# Reshaping a minibinder against a bacterial enzyme

The binder covered a sheet of largely hydrophobic side chains, bordered by loops and an exposed strand edge. This surface belongs to phosphoribosylaminoimidazolecarboxamide formyltransferase/IMP cyclohydrolase from Alphaproteobacteria.

Target: MSSSGTSLNKVAVISSHALPNLPGKRVTVVRVSYGPGAFTPPHRHGGSVTACITKGQVRSQLSGGPLETFEVGQSFFEPPGATHLVSANASNTEPAELIAAFVADEGAELTTVLEP

Starting binder: GEEKTITFTYKYEKDPEELFKSLFKEAYERAKNASEEEMAQYIAMAAVAAAIAEIEGKDGEISMRIR

Here is the predicted structure of the unmutated complex.
Amino acid sequence: MSSSGTSLNKVAVISSHALPNLPGKRVTVVRVSYGPGAFTPPHRHGGSVTACITKGQVRSQLSGGPLETFEVGQSFFEPPGATHLVSANASNTEPAELIAAFVADEGAELTTVLEP
Amino acid sequence: GEEKTITFTYKYEKDPEELFKSLFKEAYERAKNASEEEMAQYIAMAAVAAAIAEIEGKDGEISMRIR
Repeated sequence: MSSSGTSLNKVAVISSHALPNLPGKRVTVVRVSYGPGAFTPPHRHGGSVTACITKGQVRSQLSGGPLETFEVGQSFFEPPGATHLVSANASNTEPAELIAAFVADEGAELTTVLEP
Repeated sequence: GEEKTITFTYKYEKDPEELFKSLFKEAYERAKNASEEEMAQYIAMAAVAAAIAEIEGKDGEISMRIR
């Protein structure tokens, strides 16, 4: 069952590694693919996130921050525990993609979807 | 704005764990005097570079613009 736009977003884990000089920490890399008009519902992460746009344009807003549009090669950072209010393809006609790396404690839940 | 580009150039390493360890060490050294946010971004880039190298199986370079 899909929500408006979310049936077209896909998340794939592409790597995960323990961090040698930071005991108890792990980095996990995901590819997020957005079809036209797709989005991720409001959510929070169990660690920090660094995201880099690799295709199209992505709109992003953290709670307490501005709504911004990011293009290929640009990045945004989410501090640990930040609430991510808007994460969406900026286009209703073209796909978008980003690569996100999570730095978090071993075993942390990386993403928690927030209830309306 | 005040954009800064982080670039990792890497030589393909058959063992993906060894490739990551090498890039992570470089990232850590480059960012050891940086903010917590910048350190996290360098670690992220090292991990992304290692992942892409594993998928493509060849030498490469990855750049990210940060603010």

The 67-residue minibinder met it with two helices and a strand. All structures and binding outcomes here were computed, and none was measured. Each variant was built from and compared with the reference, the best design so far.

1. E to H at position 17 came with R to H at position 65. E17, in the first helix, had hydrogen-bonded to target H17, while the strand residue R65 made a backbone hydrogen bond with target S75. The pair was predicted to diminish binding sharply. No reliable pose emerged, so the blame could not be divided.

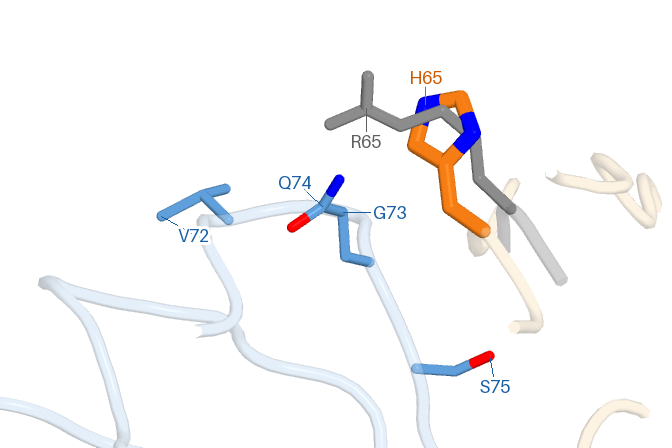
R to H at position 65 on the reference pose near target V72, G73, Q74 and S75, with the old side chain gray, the new orange and target residues blue. Throughout, dashed lines are the polar contacts of just the one model drawn; a bond that most other predictions lack is treated as absent in the text.

2. A to L at position 44 enlarged a second-helix residue resting on target T50, and R to L at position 65 changed the partner of target S75. Predicted binding diminished greatly, with no dependable placement. Leucine may have been too bulky at 44 or a poor substitute for charged arginine.

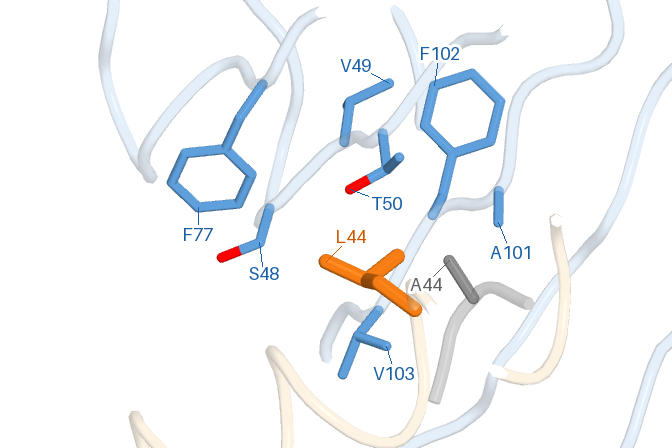
A to L at position 44, near target T50, F77, A101 and V103.

3. E to Q at position 17 and R to K at position 65 revisited the partners of target H17 and S75. Binding was predicted to diminish steeply, and the pose was uncertain. Glutamate's charge or arginine's branched tip may have mattered.

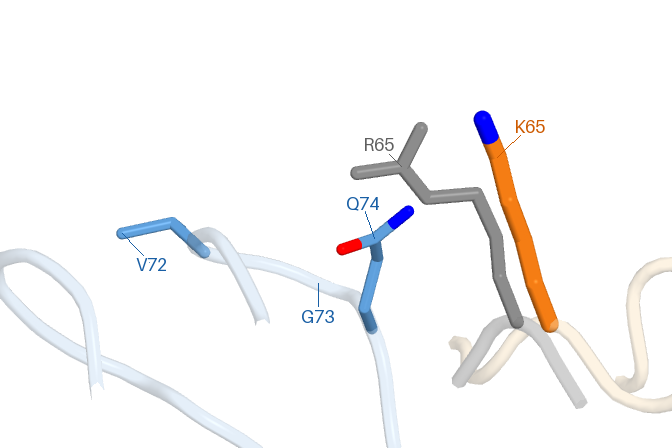
R to K at position 65 on the reference pose, beside target V72, G73 and Q74.

4. The strand took I to V at position 62 and M to F at position 64. I62 had lacked a steady contact, while M64 touched target T50, C52 and S75. Together they were predicted to boost binding, and this became the reference. V62 grazed target C52, F64 lay against T50 and S75, and binder E36 and M39 gained target L22. The benefit may have come from the binder settling differently.

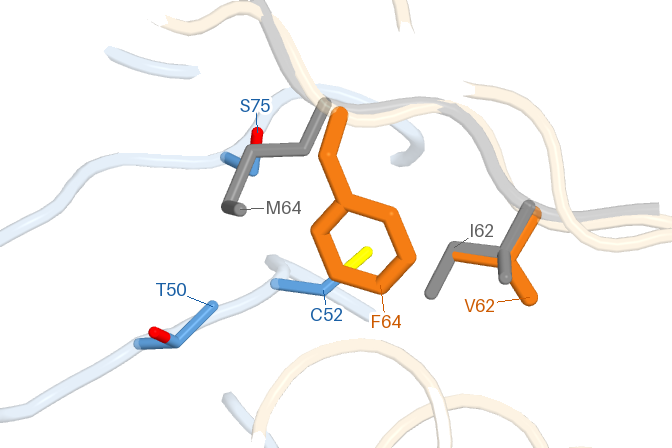
M to F at position 64 and I to V at position 62 near target T50, C52 and S75, with the old binder on the new pose.

5. A to M at position 40 and A to L at position 51 enlarged helix residues touching target V103 and I14, respectively. Modelled binding diminished. M40 kept its contact and L51 added target V29 and I99, but binder I43, V48 and I52 lost contacts, suggesting that the bulk disturbed neighboring packing.

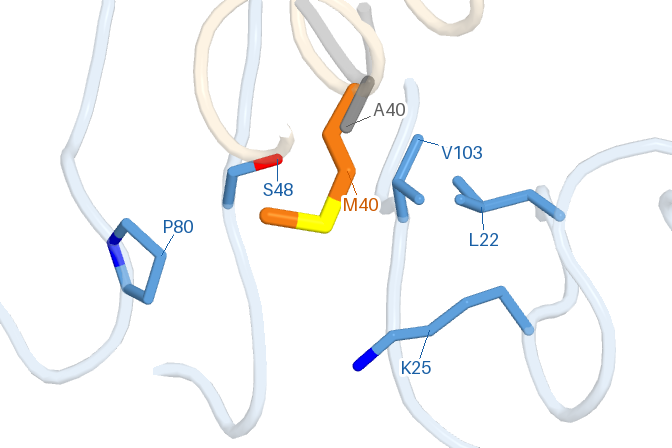
A to M at position 40, near target L22, P80 and V103.

6. F to L at position 24 accompanied F to M at position 64. F24 had touched target L19 and N21, and F64 target T50 and S75. Predicted binding was essentially unchanged, so the reference stayed. L24 kept only target L19, M64 added target F77, and binder R65 lost its backbone bond. Gains and losses perhaps cancelled.

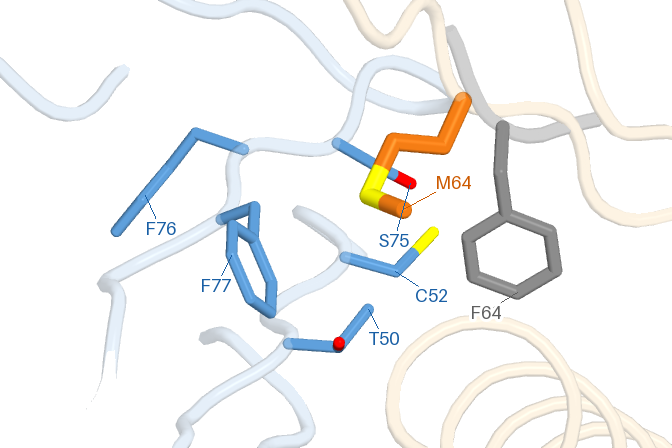
F to M at position 64, near target T50, S75 and F77.

7. A to I at position 47 altered a residue skimming target V27, V29 and A101, while F to L at position 64 replaced the ring on target T50 and S75. This was predicted to diminish binding severely and gave no trustworthy pose. Branched isoleucine may not have fitted beneath the helix, though the lost ring could also have contributed.

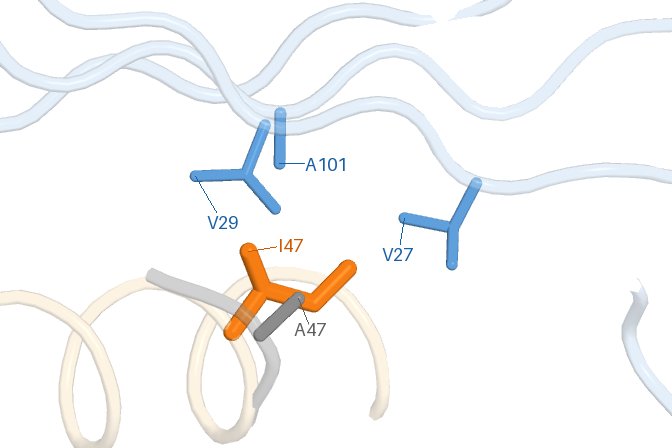
A to I at position 47, facing target V27, V29 and A101.

8. Q to Y at position 41 joined I to Y at position 55. Q41 had leaned on target F77, and I55 on target R31 and I99. Expected binding fell far below the reference, with no clear pose. Either rigid ring might have crowded the helix against the sheet.

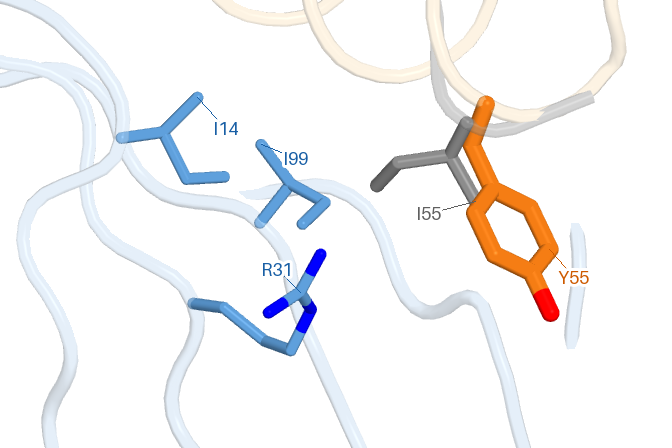
I to Y at position 55 on the reference pose, near target I14, R31 and I99.

9. M to I at position 39 and Q to I at position 41 changed the residues against target L22 and F77. The swaps were predicted to diminish binding markedly, leaving the placement unresolved. Isoleucine branches near the backbone and perhaps lacked the reach of the flexible originals.

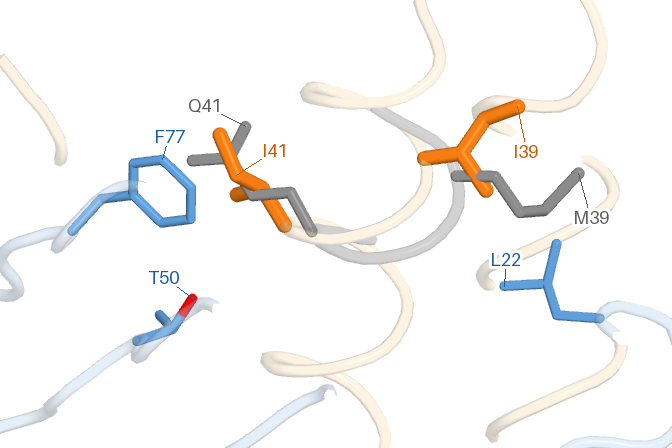
M to I at position 39 and Q to I at position 41, with target L22, T50 and F77.

10. F to K at position 24 was paired with I to Y at position 43. Both originals had touched target L19, with F24 also meeting target N21 and I43 target L22. Predicted binding held about level, and neither swap was kept. K24 made no lasting contact, but Y43 covered all of those loop residues and hydrogen-bonded to N21, possibly compensating.

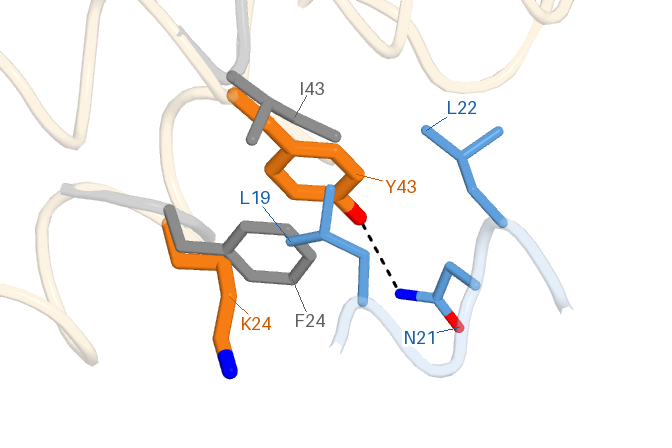
I to Y at position 43 and F to K at position 24, beside target L19, N21 and L22.

11. E to D at position 36 shortened a residue on target L22, and I to H at position 55 replaced one on target R31 and I99. Computed binding diminished drastically, without a credible pose. Histidine, like tyrosine earlier, may have been a poor substitute for an aliphatic side chain, although neither was tested alone.

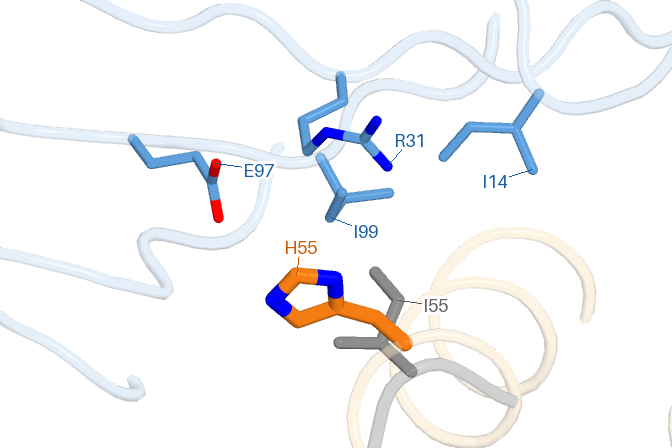
I to H at position 55, near target I14, R31, E97 and I99.

12. Y to F at position 28 removed a hydroxyl from a residue touching target N21, while F to V at position 64 shrank the one on target T50 and S75. The variant was predicted to diminish binding. F28 lost its contact, V64 met target C52 and S75, and the binder shifted. Lost helix contacts with target L22 and V103 may explain the decline.

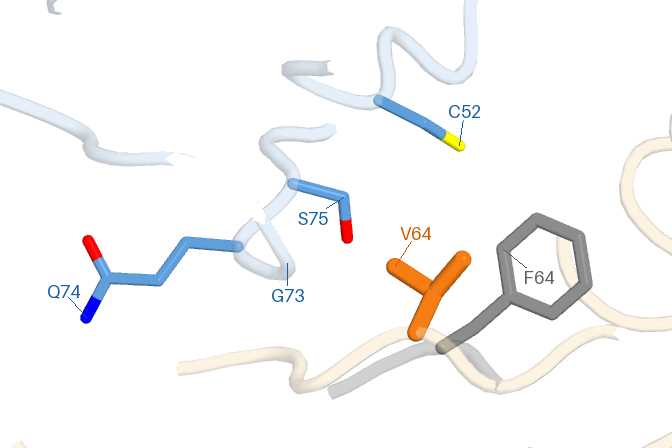
F to V at position 64 near target C52 and S75, with the old binder on the new pose.

13. Q to M at position 41 came with V to L at position 48. Q41 had touched target F77, and V48 target I99, A100 and A101. The pair was predicted to boost binding strongly and became the reference. M41 stayed on target F77, while L48 extended its reach to target V29 and T50. Leucine plausibly filled spare room, and flexible, nonpolar methionine may have suited the aromatic ring.

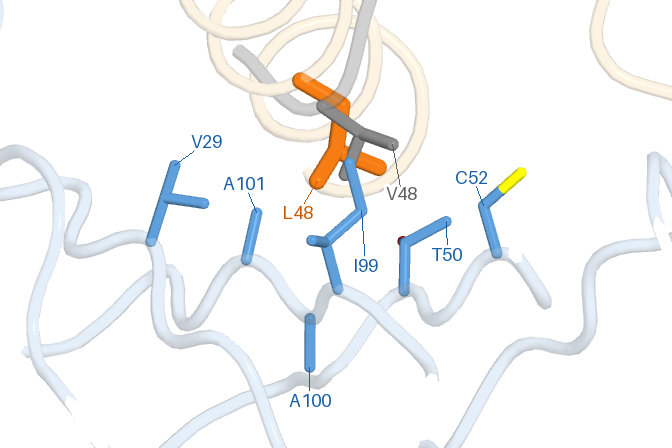
V to L at position 48, among target V29, T50, I99, A100 and A101.

14. A to W at position 40 and I to V at position 66 changed a helix residue on target V103 and a strand residue on target S75 and F76. Predicted binding diminished heavily. W40 added target K25, S48 and P80, but V66 lost steady contact and binder L48 left target V29. The new contacts apparently could not repay the lost packing.

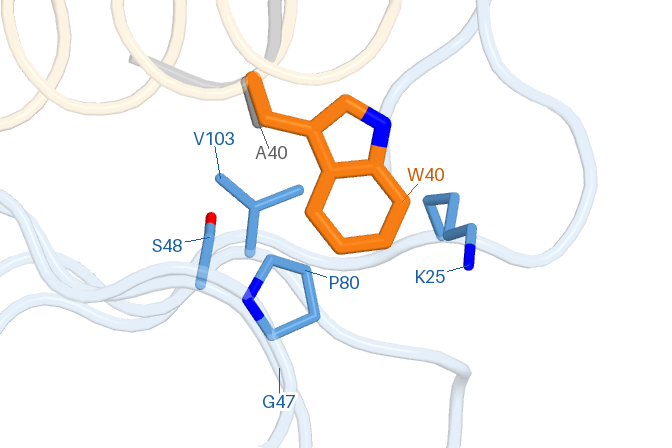
A to W at position 40, near target K25, S48, P80 and V103.

15. F to A at position 20 accompanied R to K at position 65. F20 had covered target H17, L19 and V27. By now, R65 formed a salt bridge with target E71 and backbone bonds with G73 and S75. Binding was predicted to diminish sharply, and no firm pose remained. Removing the ring probably left a gap, and lysine may have added to the cost.

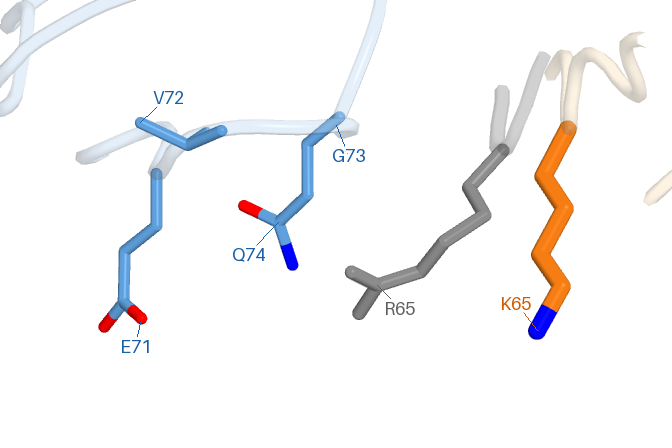
R to K at position 65, beside target E71, V72, G73 and Q74.

16. A to Y at position 44 and A to K at position 51 enlarged lightly engaged residues. A44 had brushed target V27, T50, A101 and V103, and A51 target I14 and V29. Modelled binding diminished greatly, with no convincing arrangement. Crowding, or burying a charge among hydrophobic residues, could account for it.

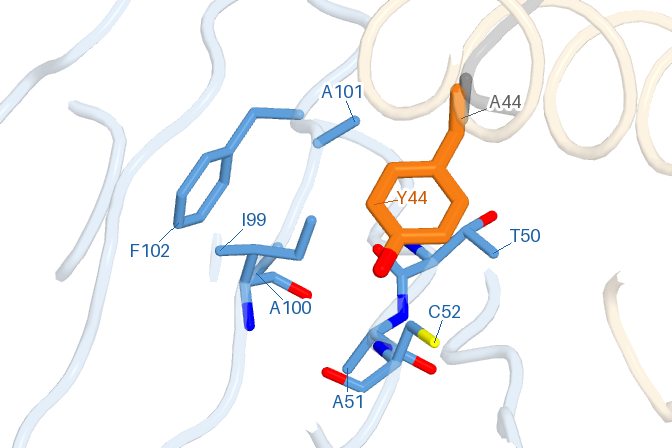
A to Y at position 44 on the reference pose, near target T50, C52, I99 and A101.

Variant 13 was the best overall, with predicted binding far above the start. It carried M41, L48, V62 and F64.

Final binder: GEEKTITFTYKYEKDPEELFKSLFKEAYERAKNASEEEMAMYIAMAALAAAIAEIEGKDGEVSFRIR

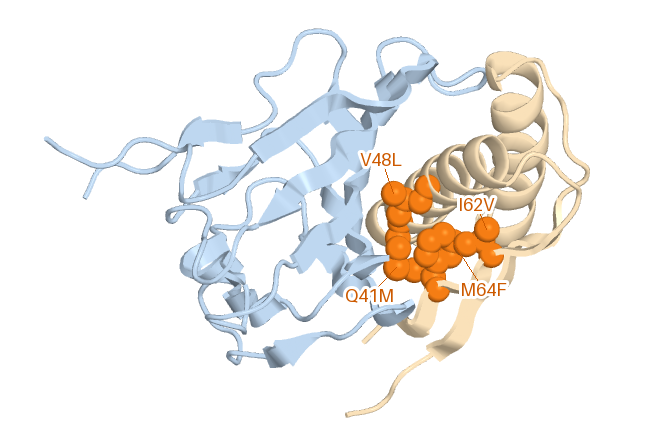
The final complex, with the target pale blue, the binder pale orange and side chains that differ from the start as orange spheres.

Because swaps came in pairs, single-position lessons remain inferences. The predictions favored a helix with medium-sized hydrophobic side chains: binder L48 among target V29, T50 and I99 to A101, and binder M41 against target F77. Alongside, binder F20 covered target H17, L19 and V27, while E17 supplied a hydrogen bond.

At the strand edge, they favored hydrophobic binder residues at 64 (phenylalanine, perhaps methionine) and 66 (isoleucine). Binder R65 paired with the target backbone and formed a salt bridge with target E71, and binder R67 formed another with target E68.

The predictions argued for keeping alanine at binder positions 40, 44, 47 and 51, and against placing rings at 55, stripping F20 or replacing R65. Extra bulk looked useful only where the surrounding packing could accommodate it.